The surface covered by this minibinder was a short stretch of a DUF2528 family protein from Pseudomonadota, where a loop carrying a tryptophan and an isoleucine ran between helical segments bearing aromatic and acidic side chains. All structures and binding outcomes here were predicted in silico, and none was measured.

Target sequence: MKKRYKLDSGMDTSITLEIDTGKIPEDLAREINAFWIEGDYILDLSDGDAFQAVARRAAGPLLGYLLDGYHERGAVETLAGDEGWPDAANGGITIIDHEIPLLGSGDFEVTEIAA

Starting binder, 69 residues: SSSLSFEEEAKRMIKVDPQAKEIFEKLKEKIAEESGGSLSDEEIEEIAYRYLRRNSGMPKATMEEFLRQ

A model of the two together, with the target as the first chain:
Amino acid sequence: MKKRYKLDSGMDTSITLEIDTGKIPEDLAREINAFWIEGDYILDLSDGDAFQAVARRAAGPLLGYLLDGYHERGAVETLAGDEGWPDAANGGITIIDHEIPLLGSGDFEVTEIAA
Amino acid sequence: SSSLSFEEEAKRMIKVDPQAKEIFEKLKEKIAEESGGSLSDEEIEEIAYRYLRRNSGMPKATMEEFLRQ
């Protein structure tokens, strides 16, 4: 069974993650979430949904890799090699879509301010 | 508002997460000791709340080692 979560942060940052619950079963999802501090808080924010908790944990690192120029599959492959992430994350988590801020030199509004 | 302060978010976290509460109390003790008594209780709490929220992606073992020092 596959579950999809759209995660939004502000107006210009989002990621949609699909979790294959056959590759990442609920007990593994709970273990992933519990690797870091605040695990009970994240699970509470997720209304007890361990798969949502995993999505919350994955979103930041994946967006960071995408900002560094990784393509979506490469971002997930890299995450699956990071501390706290099982090999099963590769293929168990899929990026369906994302939006990251434009940070090129021409994308900024500039105001000079008094020194 | 939809944008809670770091303090409000941390207060919610320690209310529902006993481990986060224990970390918060140990952070306050460490901050108080390092400050040599120069900080009020409110200052110590604010520093501890900010640290906890800024480091929410820290592995449990890493946090435990930091607090042991």

In the starting model, the binder's first helix laid Arg12, Met13 and Val16 against target Tyr41, with Arg12 also forming a salt bridge to target Asp44. Binder Asp17 hydrogen-bonded to the backbone of target Gly39, Asp40 and Tyr41, close to the negative charge of Asp40. Farther along, binder Met58 and Lys60 made main-chain hydrogen bonds with target Ile37 and Phe35, respectively, while binder Ile23 and Met63 rested against Ile37. This design was the first baseline.

The mutant I23L+R53T+S56R was predicted to weaken binding. Leucine at binder position 23 only grazed target Ile37, Thr53 lost the arginine's faint contacts, and Arg56 settled against target Glu38. On the first helix, Glu9 gained contact with target Tyr41, but Arg12 and Val16 lost their packing there and the salt bridge broke. Looser coverage of both Ile37 and Tyr41 may have been the cost.

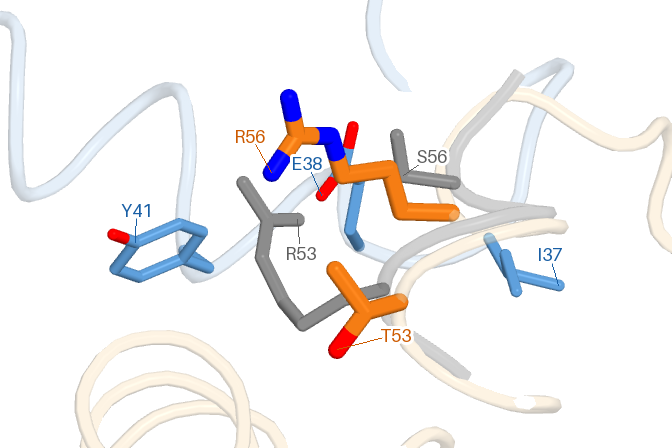
S56R and R53T near target Ile37, Glu38 and Tyr41, with old side chains in gray, new ones in orange and target residues in blue. Only one of the repeated predictions is pictured each time, with dashes for its possible hydrogen bonds; the text goes by what most predictions agree on, which may be fewer bonds.

With V16N+S56T+P59D, predicted affinity was far lower. The binder could not be placed reliably, so only the old contacts offered clues. Its Val16 had covered target Tyr41, and Pro59 had lain against target Phe35 and Trp36. An amide and a carboxylate were probably poor partners for those aromatic rings.

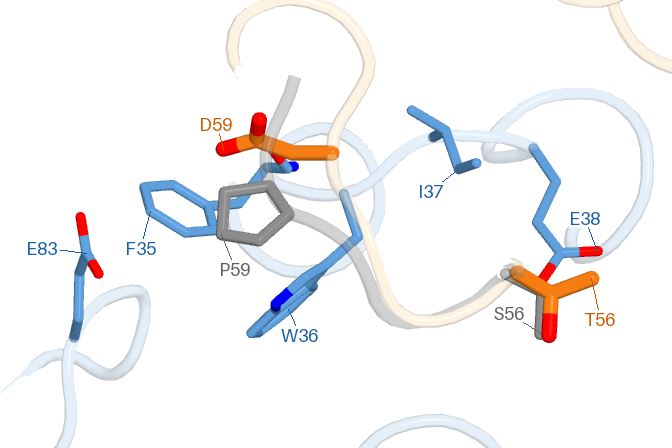
S56T and P59D laid onto the baseline pose, with target Phe35 through Glu38 and Glu83.

S38A+R53K+S56P underperformed in silico, and its position on the target was uncertain. Binder Ser38 had made no lasting contact, while Arg53 and Ser56 had only skimmed the surface. Proline could have constrained the loop leading to binder Met58, but the contacts gave no clear explanation.

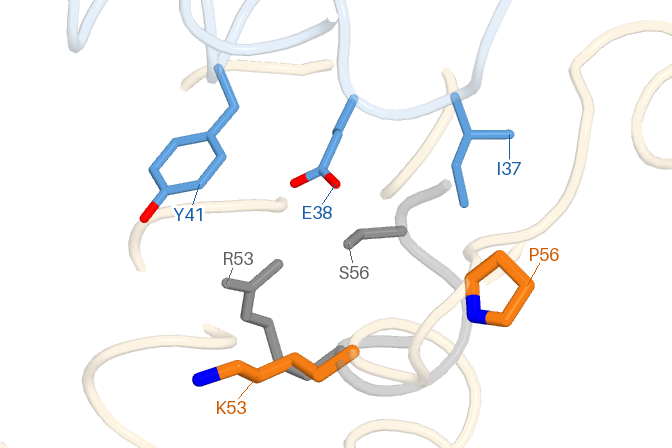
S56P and R53K superimposed on the baseline pose beside target Ile37, Glu38 and Tyr41.

M13W+V16W+D17N was predicted to diminish binding sharply. No dependable complex emerged. Binder Met13 and Val16 had both sat against target Tyr41, where two indole rings may have been too bulky, although the change to the hydrogen-bonding Asp17 could equally have been responsible.

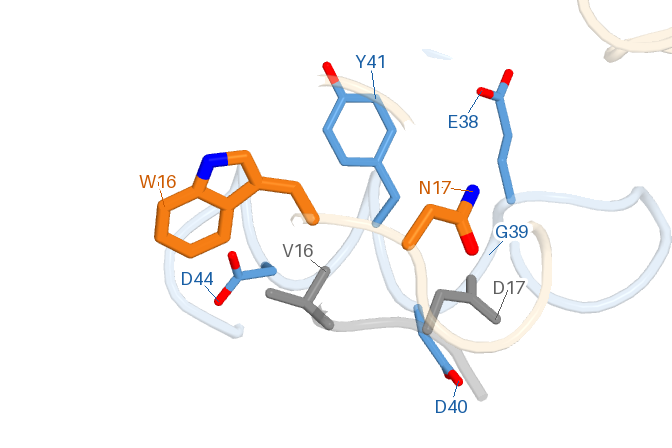
D17N and V16W with target Glu38 through Tyr41 and Asp44.

For E9A+M13I+D17E+K60E, predicted affinity fell steeply, and the binding mode was unresolved. Glutamate at binder position 17 kept the negative charge while lengthening a side chain that already reached the target backbone. Binder Lys60, which had hydrogen-bonded to the backbone of target Ala34, had its charge reversed. Either change might have spoiled the fit, as might the branched isoleucine at position 13.

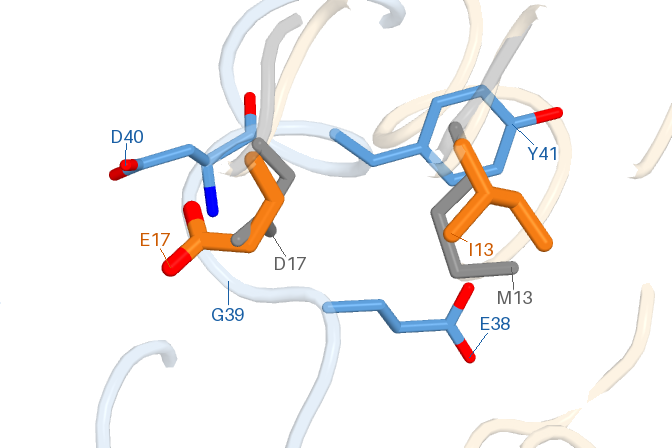
D17E and M13I laid onto the baseline pose, alongside target Glu38 through Tyr41.

The mutant R12Y+D17R+P18K+S56K underperformed by a wide margin in silico, with no trustworthy pose. Extra positive charge might seem suited to an acidic patch, but tyrosine could not reproduce binder Arg12's salt bridge to target Asp44. Arginine was also unlikely to fit where the short Asp17 had met the target backbone.

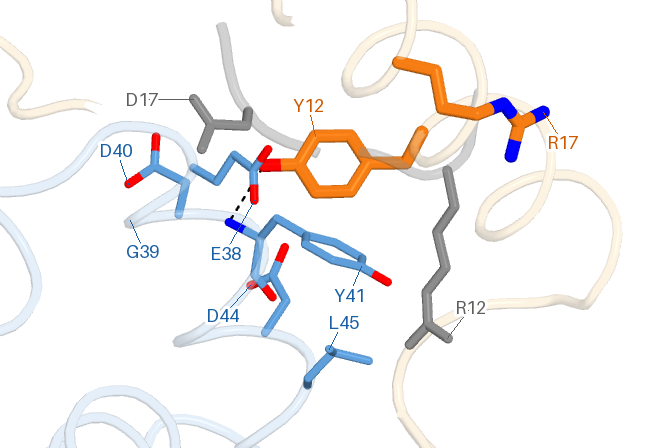
R12Y and D17R beside target Glu38 through Tyr41, Asp44 and Leu45.

D17N+S56L was predicted to weaken binding greatly, and its new contacts could not be established. Asparagine removed the binder's negative charge near target Asp40, but it also exchanged a hydrogen-bond acceptor for a donor, possibly upsetting the bonds to the target backbone. Its effect could not be separated from that of Leu56 in the binder's other contact loop.

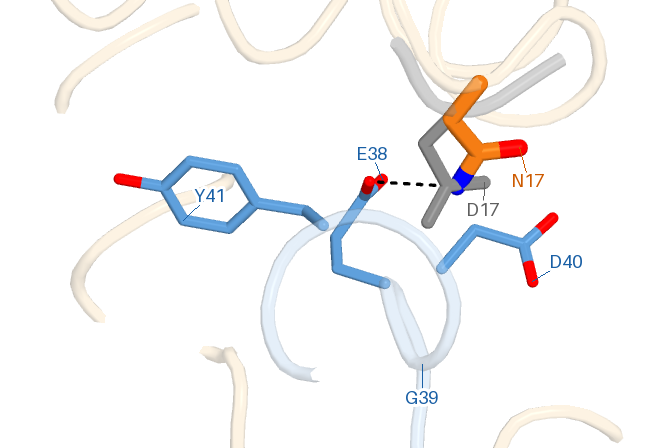
D17N with target Glu38, Gly39, Asp40 and Tyr41.

E34L+I47R+S56L+F66L had lower predicted affinity and no well-defined placement. Of these binder positions, only 56 had reached the target, and then lightly. Replacing the hydrophobic Ile47 and Phe66 might have disturbed the binder's own fold. The loss was smaller than in the previous mutant, which shared S56L, hinting that D17N had contributed there.

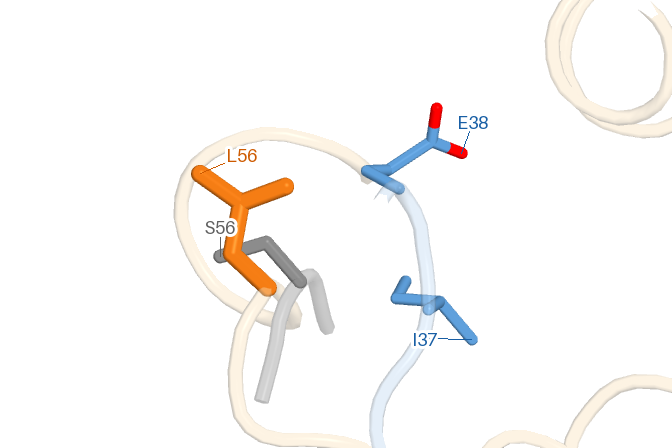
S56L next to target Ile37 and Glu38.

M13A+Q19N+K60L+M63L was predicted to diminish binding severely. The complex was too uncertain to read, but alanine removed most of the side chain that had met target Glu38 and Tyr41. Binder Lys60 and Met63 had both lain against target Ile37, and branched leucines may have fitted there less well than those long, flexible chains.

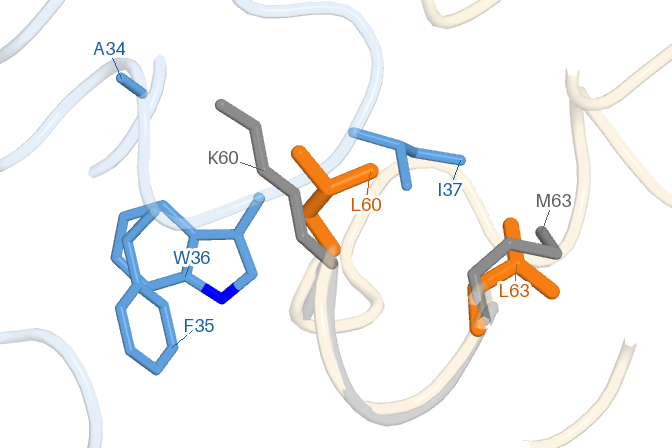
K60L and M63L with target Ala34, Phe35, Trp36 and Ile37.

I23S+N55F+M58I underperformed the baseline in silico and yielded no reliable orientation. All three binder positions had bordered target Ile37. Serine gave up Ile23's hydrophobic surface, phenylalanine added bulk, and a β-branched residue at 58 might have strained the main-chain hydrogen bond.

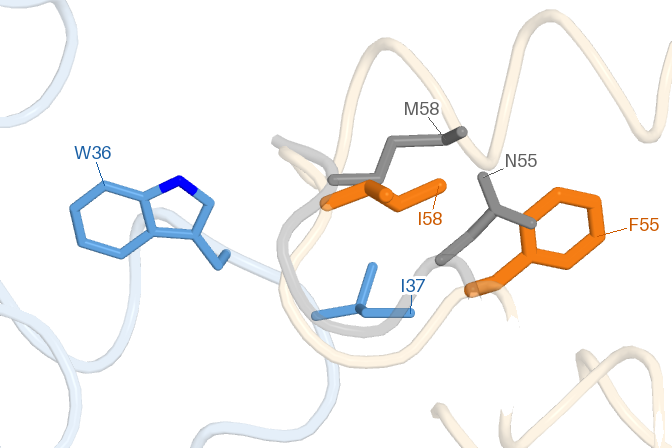
M58I and N55F near target Trp36 and Ile37.

D17S+A20L+L52I+A61P was predicted to strengthen binding and became the baseline. Binder Ser17 traded the aspartate's backbone contacts for a hydrogen bond to target Asp40, presumably relieving charge repulsion too. Two previously unengaged positions joined in, with Leu20 reaching target Ile37 and Pro61 meeting target Phe35, while Ile52 made no lasting contact. Binder Ser56 gained a main-chain hydrogen bond with target Glu38, and Lys60 now leaned on target Phe35. Together these gains apparently outweighed the loss of binder Arg12's salt bridge, though no single mutation could be credited.

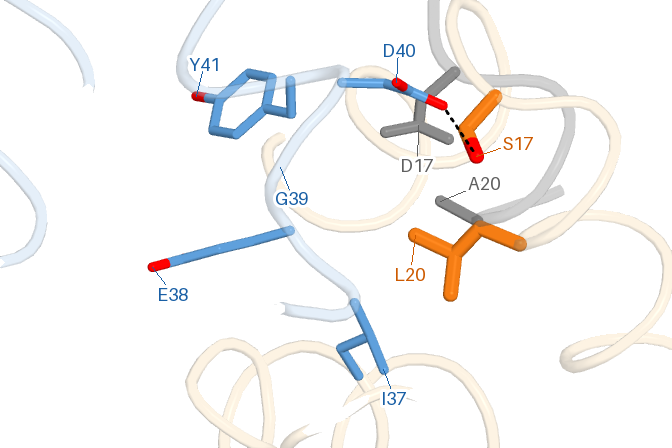
D17S and A20L alongside target Ile37 through Tyr41.

On this baseline, L4S+N55A+G57N+P59D gave much lower predicted affinity, without a credible pose. As in the earlier mutant containing P59D, a charge replaced the binder proline that had rested on target Phe35 and Trp36. The recurrence cast suspicion on that mutation, though losing the flexibility of binder Gly57 could also have distorted the loop.

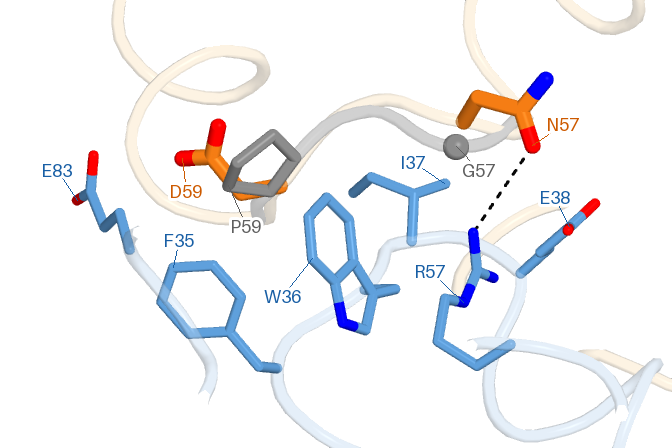
P59D and G57N with target Phe35 through Glu38, Arg57 and Glu83.

Q19Y+K21R was predicted to boost binding substantially, and both mutations were carried forward. On the binder's second helix, Gln19 had made no persistent contact in the baseline, whereas Tyr19 lay against target Ile37. Position 21 stayed off the interface with either side chain. The likelier explanation was therefore the aromatic ring, helping binder Leu20 and Met63 enclose the target's isoleucine, although Q19Y was not tried alone.

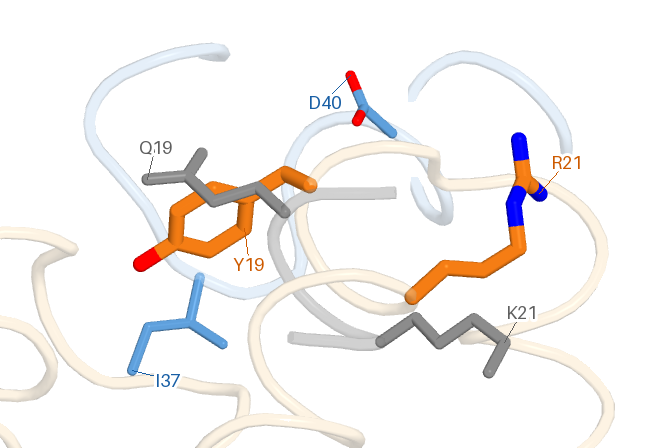
Q19Y and K21R with target Ile37 and Asp40.

K15A+K26R+E65K outperformed that design in silico and replaced it as the baseline. These positions, on the binder's first, second and fourth helices, had no stable contact with the target before or after, so the contacts did not explain the gain. Helix stability or longer-range electrostatics were possible influences.

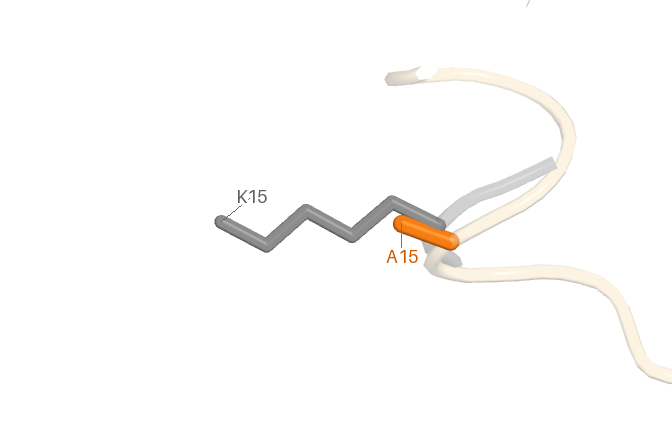
K15A on the binder, with no target residue near enough to be drawn.

With S17N+Y51F, predicted affinity was far lower. Binder Asn17 still touched target Asp40, but it lost the serine's hydrogen bond to that residue and bonded to the backbone of target Ile37 instead. Binder Met13 also came away from target Glu38. Since position 51 remained outside the interface, the rearrangement around 17 seemed the more probable cause, suggesting that being neutral and polar was not enough there.

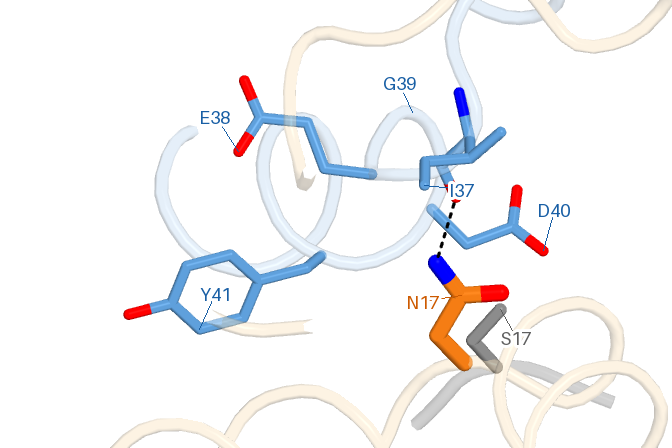
S17N beside target Ile37 through Tyr41.

R12E+K60E+M63Y was predicted to weaken binding drastically, leaving the pose in doubt. Binder Lys60 had stretched along target Ala34 through Ile37, and Met63 had adjoined Ile37, where tyrosine may have been crowded. Binder Arg12 had by then only brushed target Tyr41, but two new glutamates were plausibly unwelcome near an acidic surface.

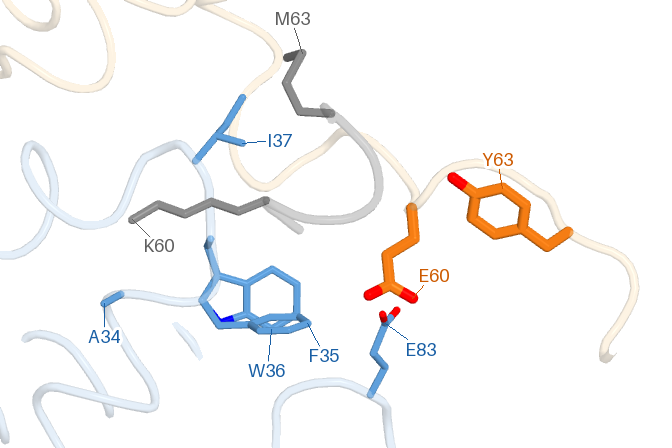
K60E and M63Y laid onto the baseline pose, with target Ala34 through Ile37 and Glu83.

The best design overall combined D17S+A20L+L52I+A61P, Q19Y+K21R and K15A+K26R+E65K. Its predicted affinity was far higher than that of the start, and its interface was modelled with confidence.

Final binder: SSSLSFEEEAKRMIAVSPYLREIFERLKEKIAEESGGSLSDEEIEEIAYRYIRRNSGMPKPTMEKFLRQ

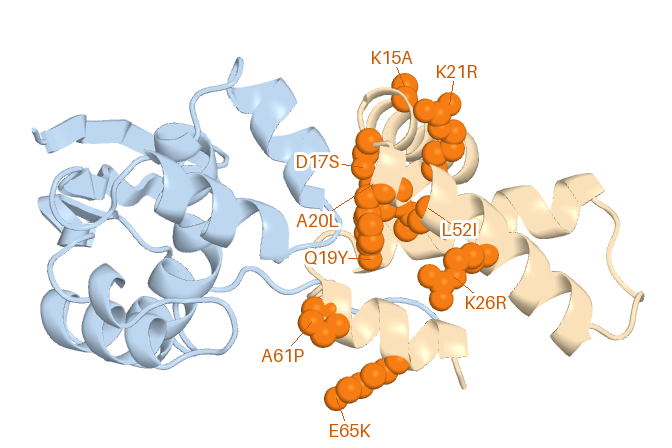
The final complex, with the target in pale blue, the binder in pale orange and side chains that differ from the start as orange spheres.

The predictions favored a hydrophobic enclosure for target Ile37, supplied by binder Tyr19, Leu20, Met58 and Met63. Beside it, they favored prolines at binder positions 59 and 61 against target Phe35, with Pro59 also covering target Trp36, and a long lysine at 60. Main-chain hydrogen bonds from binder Ser56, Met58 and Lys60 held this segment along the target. At the acidic end of the site, the preferred arrangement was a small hydroxyl side chain at binder position 17 bonded to target Asp40, with nonpolar Met13 and Val16 over target Tyr41. The salt bridge to target Asp44 appeared dispensable.

The predictions disfavored binders with acidic residues at 59 or 60, with asparagine, glutamate or arginine at 17, or with any of the replacements tried for Met13, Val16, Ser56 and Met63. Because every mutant carried several mutations, these preferences were inferences from combinations, best supported where the same position recurred in different backgrounds.